# Design review: a minibinder against a CATRA system-associated protein

The starting design was a helical minibinder of 82 residues that sat with its second and third helices against a largely acidic surface of the CATRA system-associated protein from Micromonospora.

Target: MDRPEREASAARLDPRMIRDLISMLREAQGWRLTDGKWQEVGRLVEDVEKALAGGDDAALRRVIDTLEVAGEVRITRIGASTPQPVPPRLRDRLNRLVHQLSPPSGGRAGGAAGDRPSRR

Starting design: SPEEYERFLRRLRREMRREARRRAGGDEELRERYENAIAVFIRILRRSPGGSPSRLALLRKKYPEEMEVLEGIYRRKLRRAQ

Predicted complex (target, then binder):
Amino acid sequence: MDRPEREASAARLDPRMIRDLISMLREAQGWRLTDGKWQEVGRLVEDVEKALAGGDDAALRRVIDTLEVAGEVRITRIGASTPQPVPPRLRDRLNRLVHQLSPPSGGRAGGAAGDRPSRR
Amino acid sequence: SPEEYERFLRRLRREMRREARRRAGGDEELRERYENAIAVFIRILRRSPGGSPSRLALLRKKYPEEMEVLEGIYRRKLRRAQ
Repeated sequence: MDRPEREASAARLDPRMIRDLISMLREAQGWRLTDGKWQEVGRLVEDVEKALAGGDDAALRRVIDTLEVAGEVRITRIGASTPQPVPPRLRDRLNRLVHQLSPPSGGRAGGAAGDRPSRR
Repeated sequence: SPEEYERFLRRLRREMRREARRRAGGDEELRERYENAIAVFIRILRRSPGGSPSRLALLRKKYPEEMEVLEGIYRRKLRRAQ
């Protein structure tokens, strides 16, 4: 639902959805998944990045929902695949994304308009 | 209150796991399907009371038989909490 104001353009993202995303990205770093599932998560993280860049609320919501369901909490004993911790390159990517989304001193969550530069 | 909701979720999770173990018995594959479904369901409920409908729909698609059981337990617990 878009507001009639200029700030309600499609480039604006729901702050509640962003907080939910941040929480999920932090939790994902502790997941134990098979390599195939980590590849799926990696593709979903790319989709998060694309949706953020485009300001696409609906796409971001869909990817967030898919990530929530894709999160693994139990090891599957069938087959030879062994759950692994987050791959280091994906962990670095998740950390960068979390930093981009939740700056502690004036970024998106706290600054005026939330679009001010997050680095000093 | 957030603390009451967390206690509700912990009790719900325990009941779901108890029922899942009863239904799965020695079937390790079914037991793991239930454990995964429970974990995701509780996570969805923790994010938002009642759970995101779109996330629940995805979860039902992935674990249709398990979610029928688990949602039955959830509805029972909700009635008692009211």

Nothing was tested at the bench: all structures and changes in binding were computed.

Binder R43, R47 and R55 formed salt bridges across target D20, E27, D65 and E68, while binder S54 hydrogen-bonded to target D65. Binder V40 and L58 rested against target V69. Like charges also met, with binder R13 and R17 near target R74, and binder K62 near target K37.

Each candidate carried binder replacements made on the parent, the best design up to that point.

## 1. V40->I + L58->A

Computed binding went up sharply with V40->I + L58->A, and this candidate became the parent. The larger I40 touched target E68 as well as V69, while A58 kept target D65 and gave up V69. Binder K62 settled against V69, away from target K37. The pair may have fitted better around this hydrophobic spot, though neither replacement was tried alone.

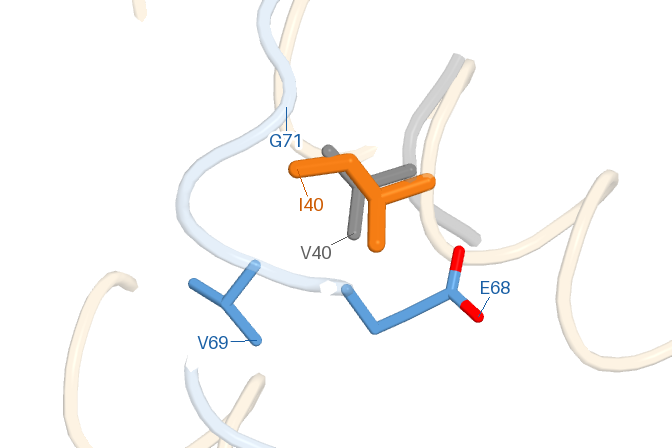
V40->I beside target E68, V69 and G71, with the old side chain gray, the new one orange and target residues blue. In every panel, a dashed line is a polar contact in that particular model; some don't hold up in repeat predictions, and the text doesn't count them.

## 2. K77->I

K77->I raised computed binding and was carried forward. Neither side chain at this helix 4 position had a lasting hold on the target, so contacts did not explain the gain.

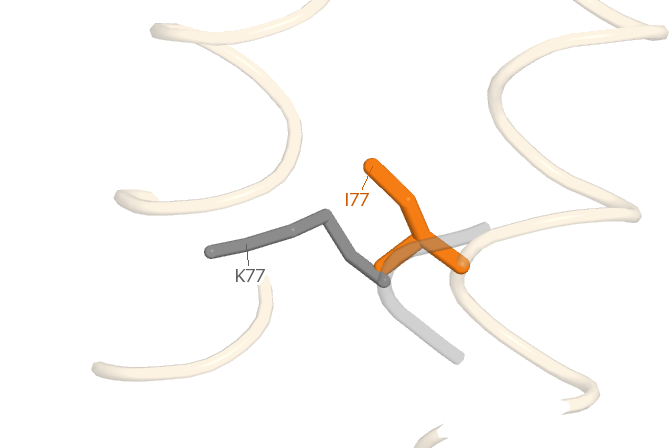
K77->I, with no target residue close enough to draw.

## 3. L45->G + G51->I

With L45->G + G51->I, computed binding fell steeply, and the parent stayed. Neither site, in helix 2 and the following loop, engaged the target. Yet binder S54 lost its hydrogen bond, and R55 its packing against target D65 and E68, suggesting an indirect disturbance of helix 3.

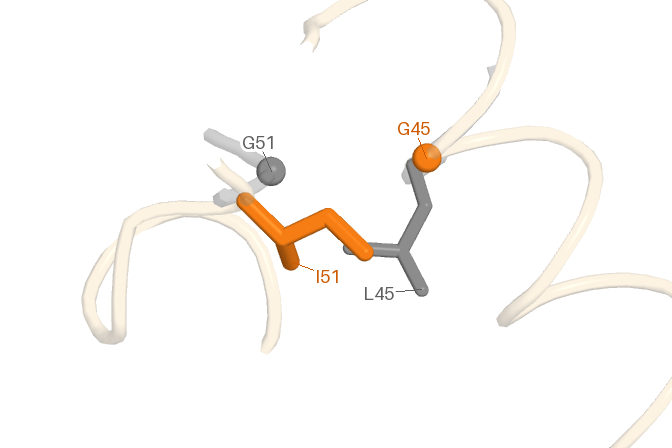
L45->G + G51->I, with the old binder laid onto the new pose.

## 4. S48->P

Computed binding went down with S48->P, which was dropped. This loop position, previously free of the target, now grazed target S23, and the binder shifted. Binder R43 switched its salt bridge from target E68 to E27, while S54 lost target D65 and R55 lost target D20. Proline's restricted backbone may have redirected the loop.

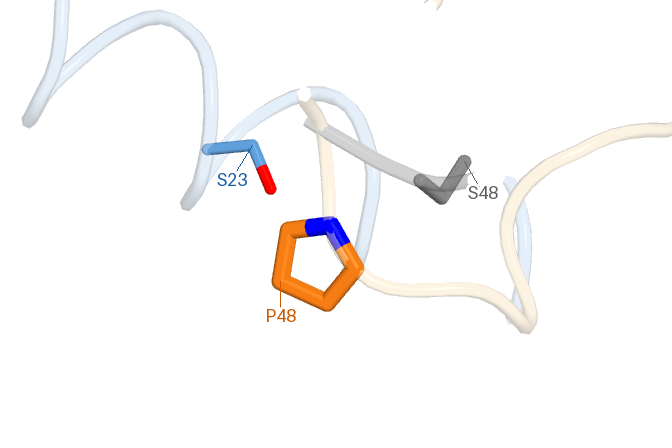
S48->P near target S23, with the old binder laid onto the new pose.

## 5. G51->I

G51->I alone sent computed binding far down and was rejected. Position 51 stayed clear of the target, but binder S54 and R55 suffered the same losses as in candidate 3. Glycine allows backbone angles that isoleucine resists, and the turn into helix 3 probably needed them.

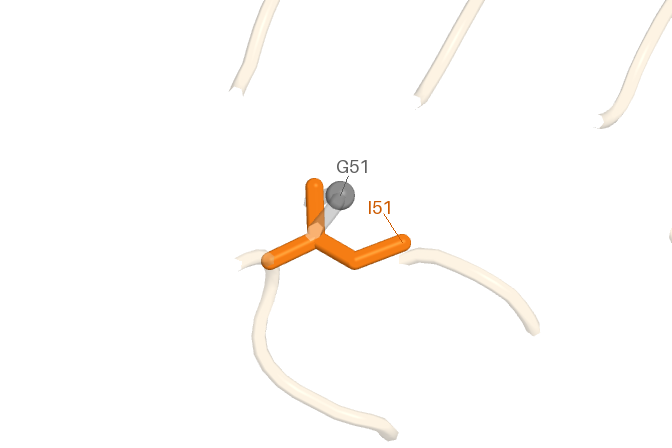
G51->I, with the old binder overlaid on the new pose.

## 6. L59->I

L59->I brought a large drop in computed binding and was not kept. Leucine in helix 3 had nestled against target V69, whereas isoleucine only brushed it. Binder S54 lost its hydrogen bond and R55 its packing against target E68. Branching nearer the backbone apparently fitted less well.

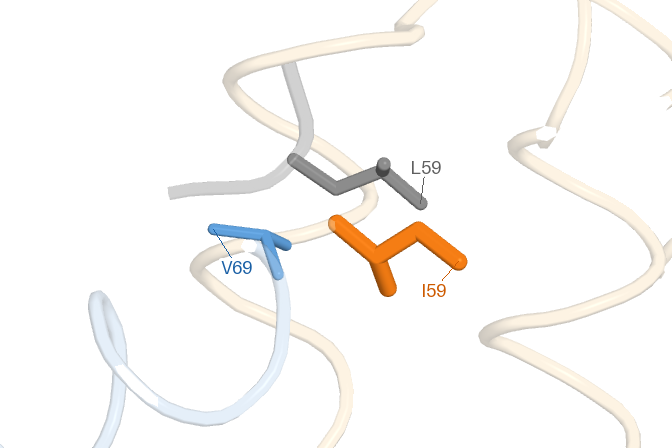
L59->I beside target V69.

## 7. G51->I + E65->R

Computed binding went well down for G51->I + E65->R, leaving the parent in place. Neither site held the target before or after. Binder R47 gained a hydrogen bond to target S23, but S54 let go of target D65, and R55 of target E68. G51->I had already been costly alone, so the helix 4 replacement's share was unclear.

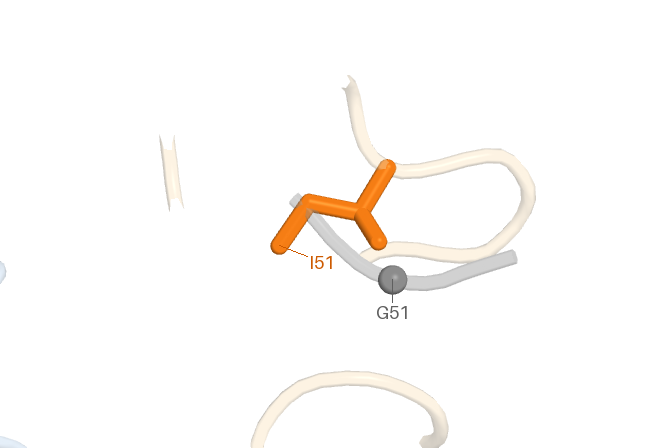
G51->I, with no target residue within drawing range.

## 8. P53->E + L56->Y

P53->E + L56->Y lowered computed binding greatly and was discarded. Both helix 3 sites remained off the interface, but between them S54 lost its hydrogen bond and R55 its packing against target D65 and E68. The start of the helix may have been distorted.

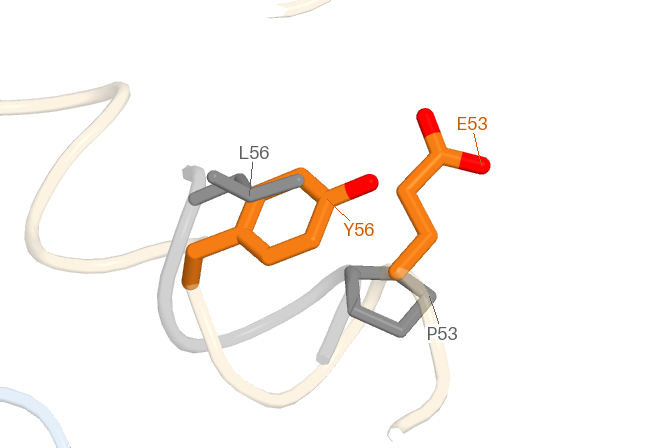
P53->E + L56->Y, with no target residue near enough to show.

## 9. M16->A + L56->Y

After M16->A + L56->Y, computed binding dropped heavily, and the parent stood. Position 16 in helix 1, like 56, made no stable target contact in either form. Binder R47 picked up target S23 and M24, but S54 and R55 both lost target D65, which plausibly mattered more.

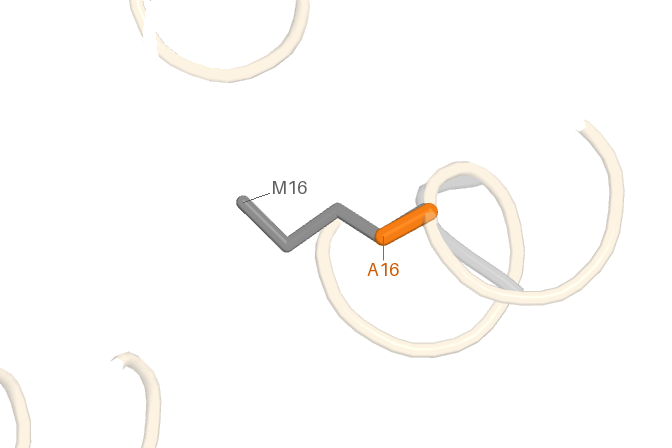
M16->A, with the old binder superimposed on the new pose.

## 10. E32->Q + R55->H

Computed binding plunged with E32->Q + R55->H, and the pair was dropped. No reliable placement emerged. Binder E32 had only skimmed target R74 and I75, whereas R55 had bridged target D20, D65 and E68. Shorter, mostly neutral histidine was the likelier cause, though it was not isolated.

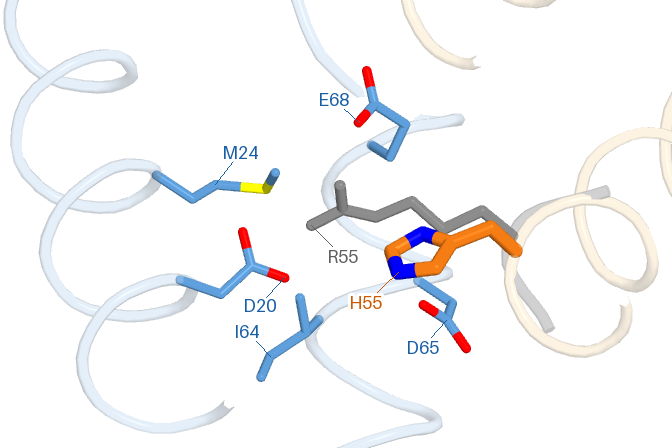
R55->H laid onto the parent's pose, among target D20, M24, I64, D65 and E68.

## 11. R13->K + E28->P + M67->E + I73->L

Together, R13->K + E28->P + M67->E + I73->L moved computed binding up, giving a new parent. P28 in helix 2 gave up glutamate's contact with target I78, and the other sites remained outside the interface. Binder R47 gained packing against target E68, while R55 lost its salt bridge to target D65. These mixed changes did not clearly explain the gain.

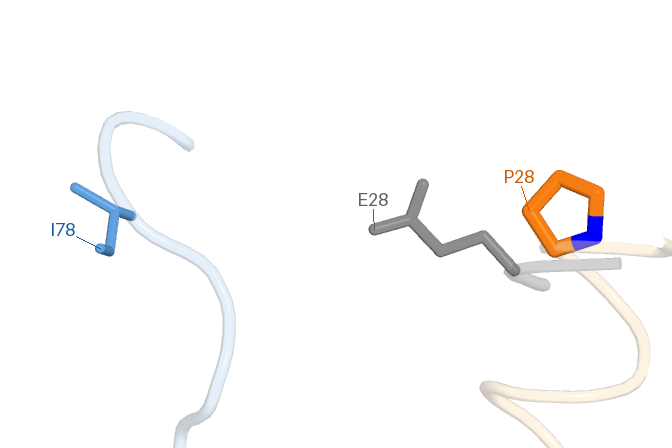
E28->P near target I78.

## 12. S48->P + G72->P

S48->P + G72->P drove computed binding sharply down and was rejected. Neither original residue had gripped the target, and the candidate could not be placed with confidence. Proline may have disrupted helix 4, compounding the loop change seen in candidate 4.

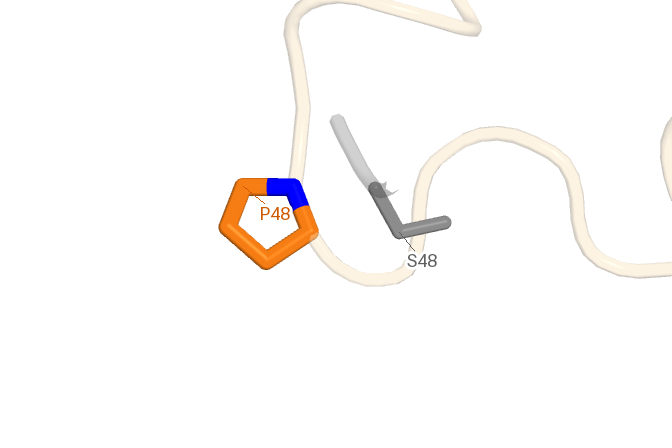
S48->P, with the candidate laid onto the parent's pose.

## 13. R47->H + S54->A + R55->M + L59->P

Computed binding fell far below the parent's with R47->H + S54->A + R55->M + L59->P, so none was kept. The bound arrangement became uncertain. The replacements removed the charges paired with target D20, E27 and E68 and the hydroxyl bonded to D65, and put proline into helix 3. Any of these could have contributed.

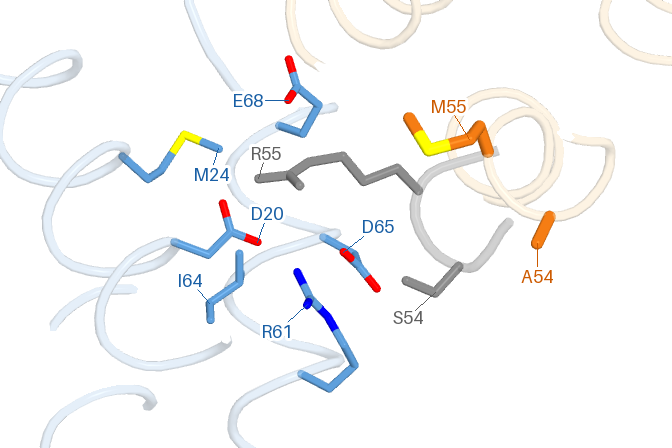
R55->M + S54->A laid onto the parent's pose, near target residues including D20, D65 and E68.

## 14. R43->V + S54->M + R55->K + K62->R

For R43->V + S54->M + R55->K + K62->R, computed binding went steeply down, and the parent remained. No dependable pose was found. Valine could not reproduce R43's salt bridge to target E68 or arginine's hydrogen bonding to the target backbone, and methionine lacked S54's hydroxyl. Individual effects could not be separated.

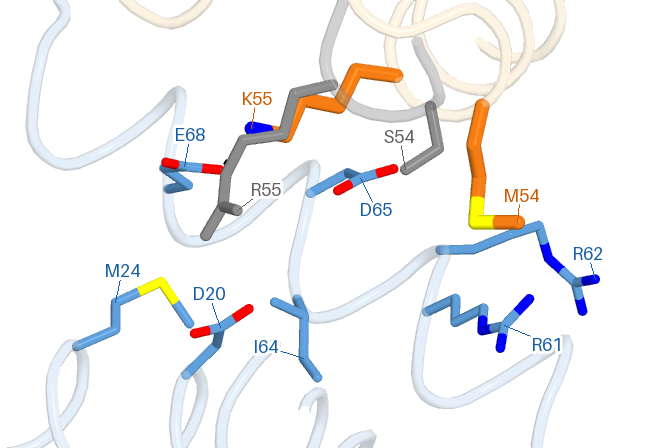
R55->K + S54->M near target residues including D20, R61, D65 and E68.

## 15. M16->A

On its own, M16->A lowered computed binding and was set aside. Neither residue engaged the target, and binder R55 even regained its salt bridge to target D65. Contacts left the decline unexplained, although poorer packing within the binder was possible.

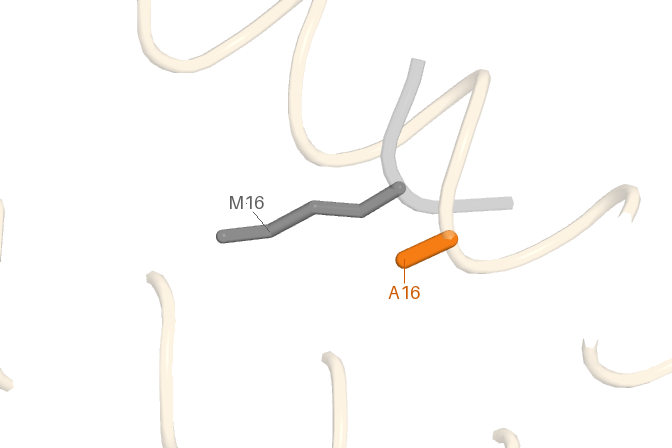
M16->A, with no target residue close enough to appear.

## 16. L56->Y + R76->E

A large fall in computed binding followed L56->Y + R76->E, which was discarded. Both sites had lain off the interface, and the candidate had no trustworthy pose. Every candidate containing Y56 did much worse, making the bulky ring a suspect, but it never appeared alone.

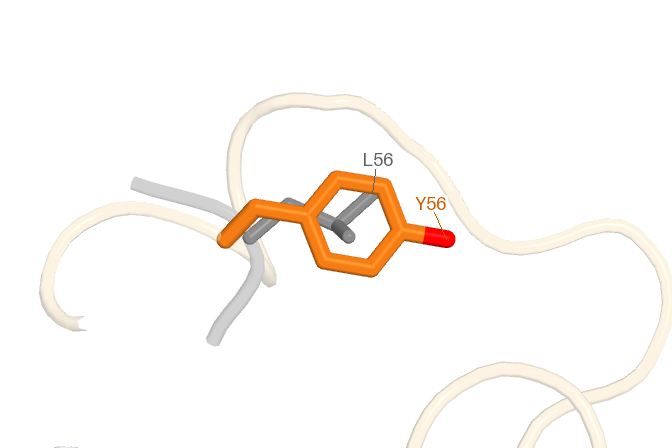
L56->Y, with the candidate overlaid on the parent's pose.

## 17. L45->G

Computed binding went far down with L45->G alone, and the parent held. Position 45 stayed out of contact, while binder R47 lost packing against target E68 and R55 regained its bridge to target D65. Glycine, a poor helix former, probably loosened helix 2.

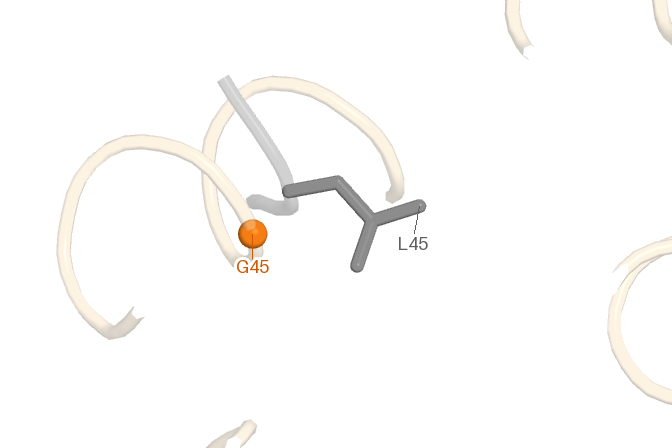
L45->G, with no target residue in drawing range.

## 18. G51->I

Repeated on the newer parent, G51->I again cut computed binding severely and was rejected. The glycine had made no lasting target contact, yet the candidate lacked a reliable placement, consistent with a structural role for this loop.

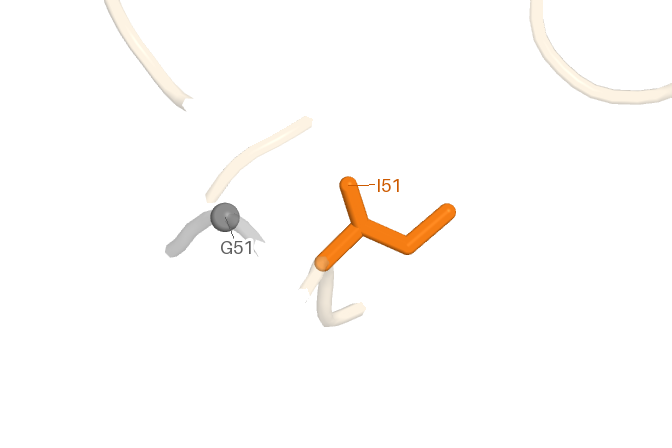
G51->I, with the candidate superimposed on the parent's pose.

## The best design and what the target wanted

Candidate 11 was best overall, with computed binding far above the start. It carried R13->K + E28->P + V40->I + L58->A + M67->E + I73->L + K77->I.

Final design: SPEEYERFLRRLKREMRREARRRAGGDPELRERYENAIAIFIRILRRSPGGSPSRLAALRKKYPEEEEVLEGLYRRILRRAQ

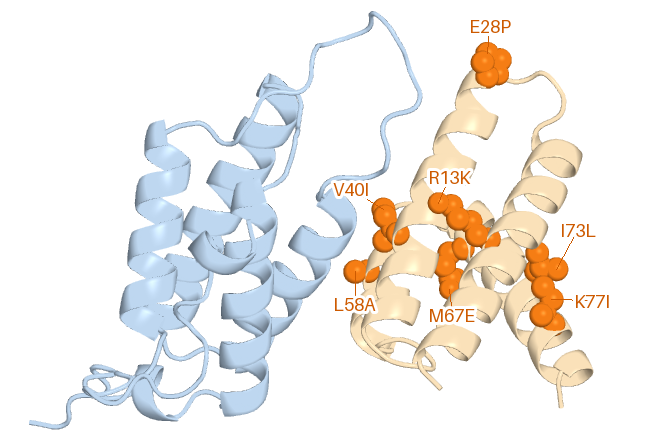
The final complex, with the target pale blue, the binder pale orange and side chains that differ from the start as orange spheres.

The predictions favored long, positive side chains facing the target's acidic patch. Binder R43 held target E68 and the backbone of E68 and E72, R47 bridged target E27 and E68, and R55 bridged target D20 and E68. Binder S54 offered a small hydroxyl to target D65, a bond that many poorer candidates lost, and binder E32 paired with target R77.

Around target V69 and V73, the predictions favored a close nonpolar fit: binder I40 combined with a small A58, and leucine over isoleucine at 59. Binder N36 and A39 also lay against target V73.

Behind the interface, they favored keeping binder G51, L45 and M16. They went against proline at binder position 48 and, on evidence from combined replacements only, against tyrosine at 56 or the loss of the interface arginines.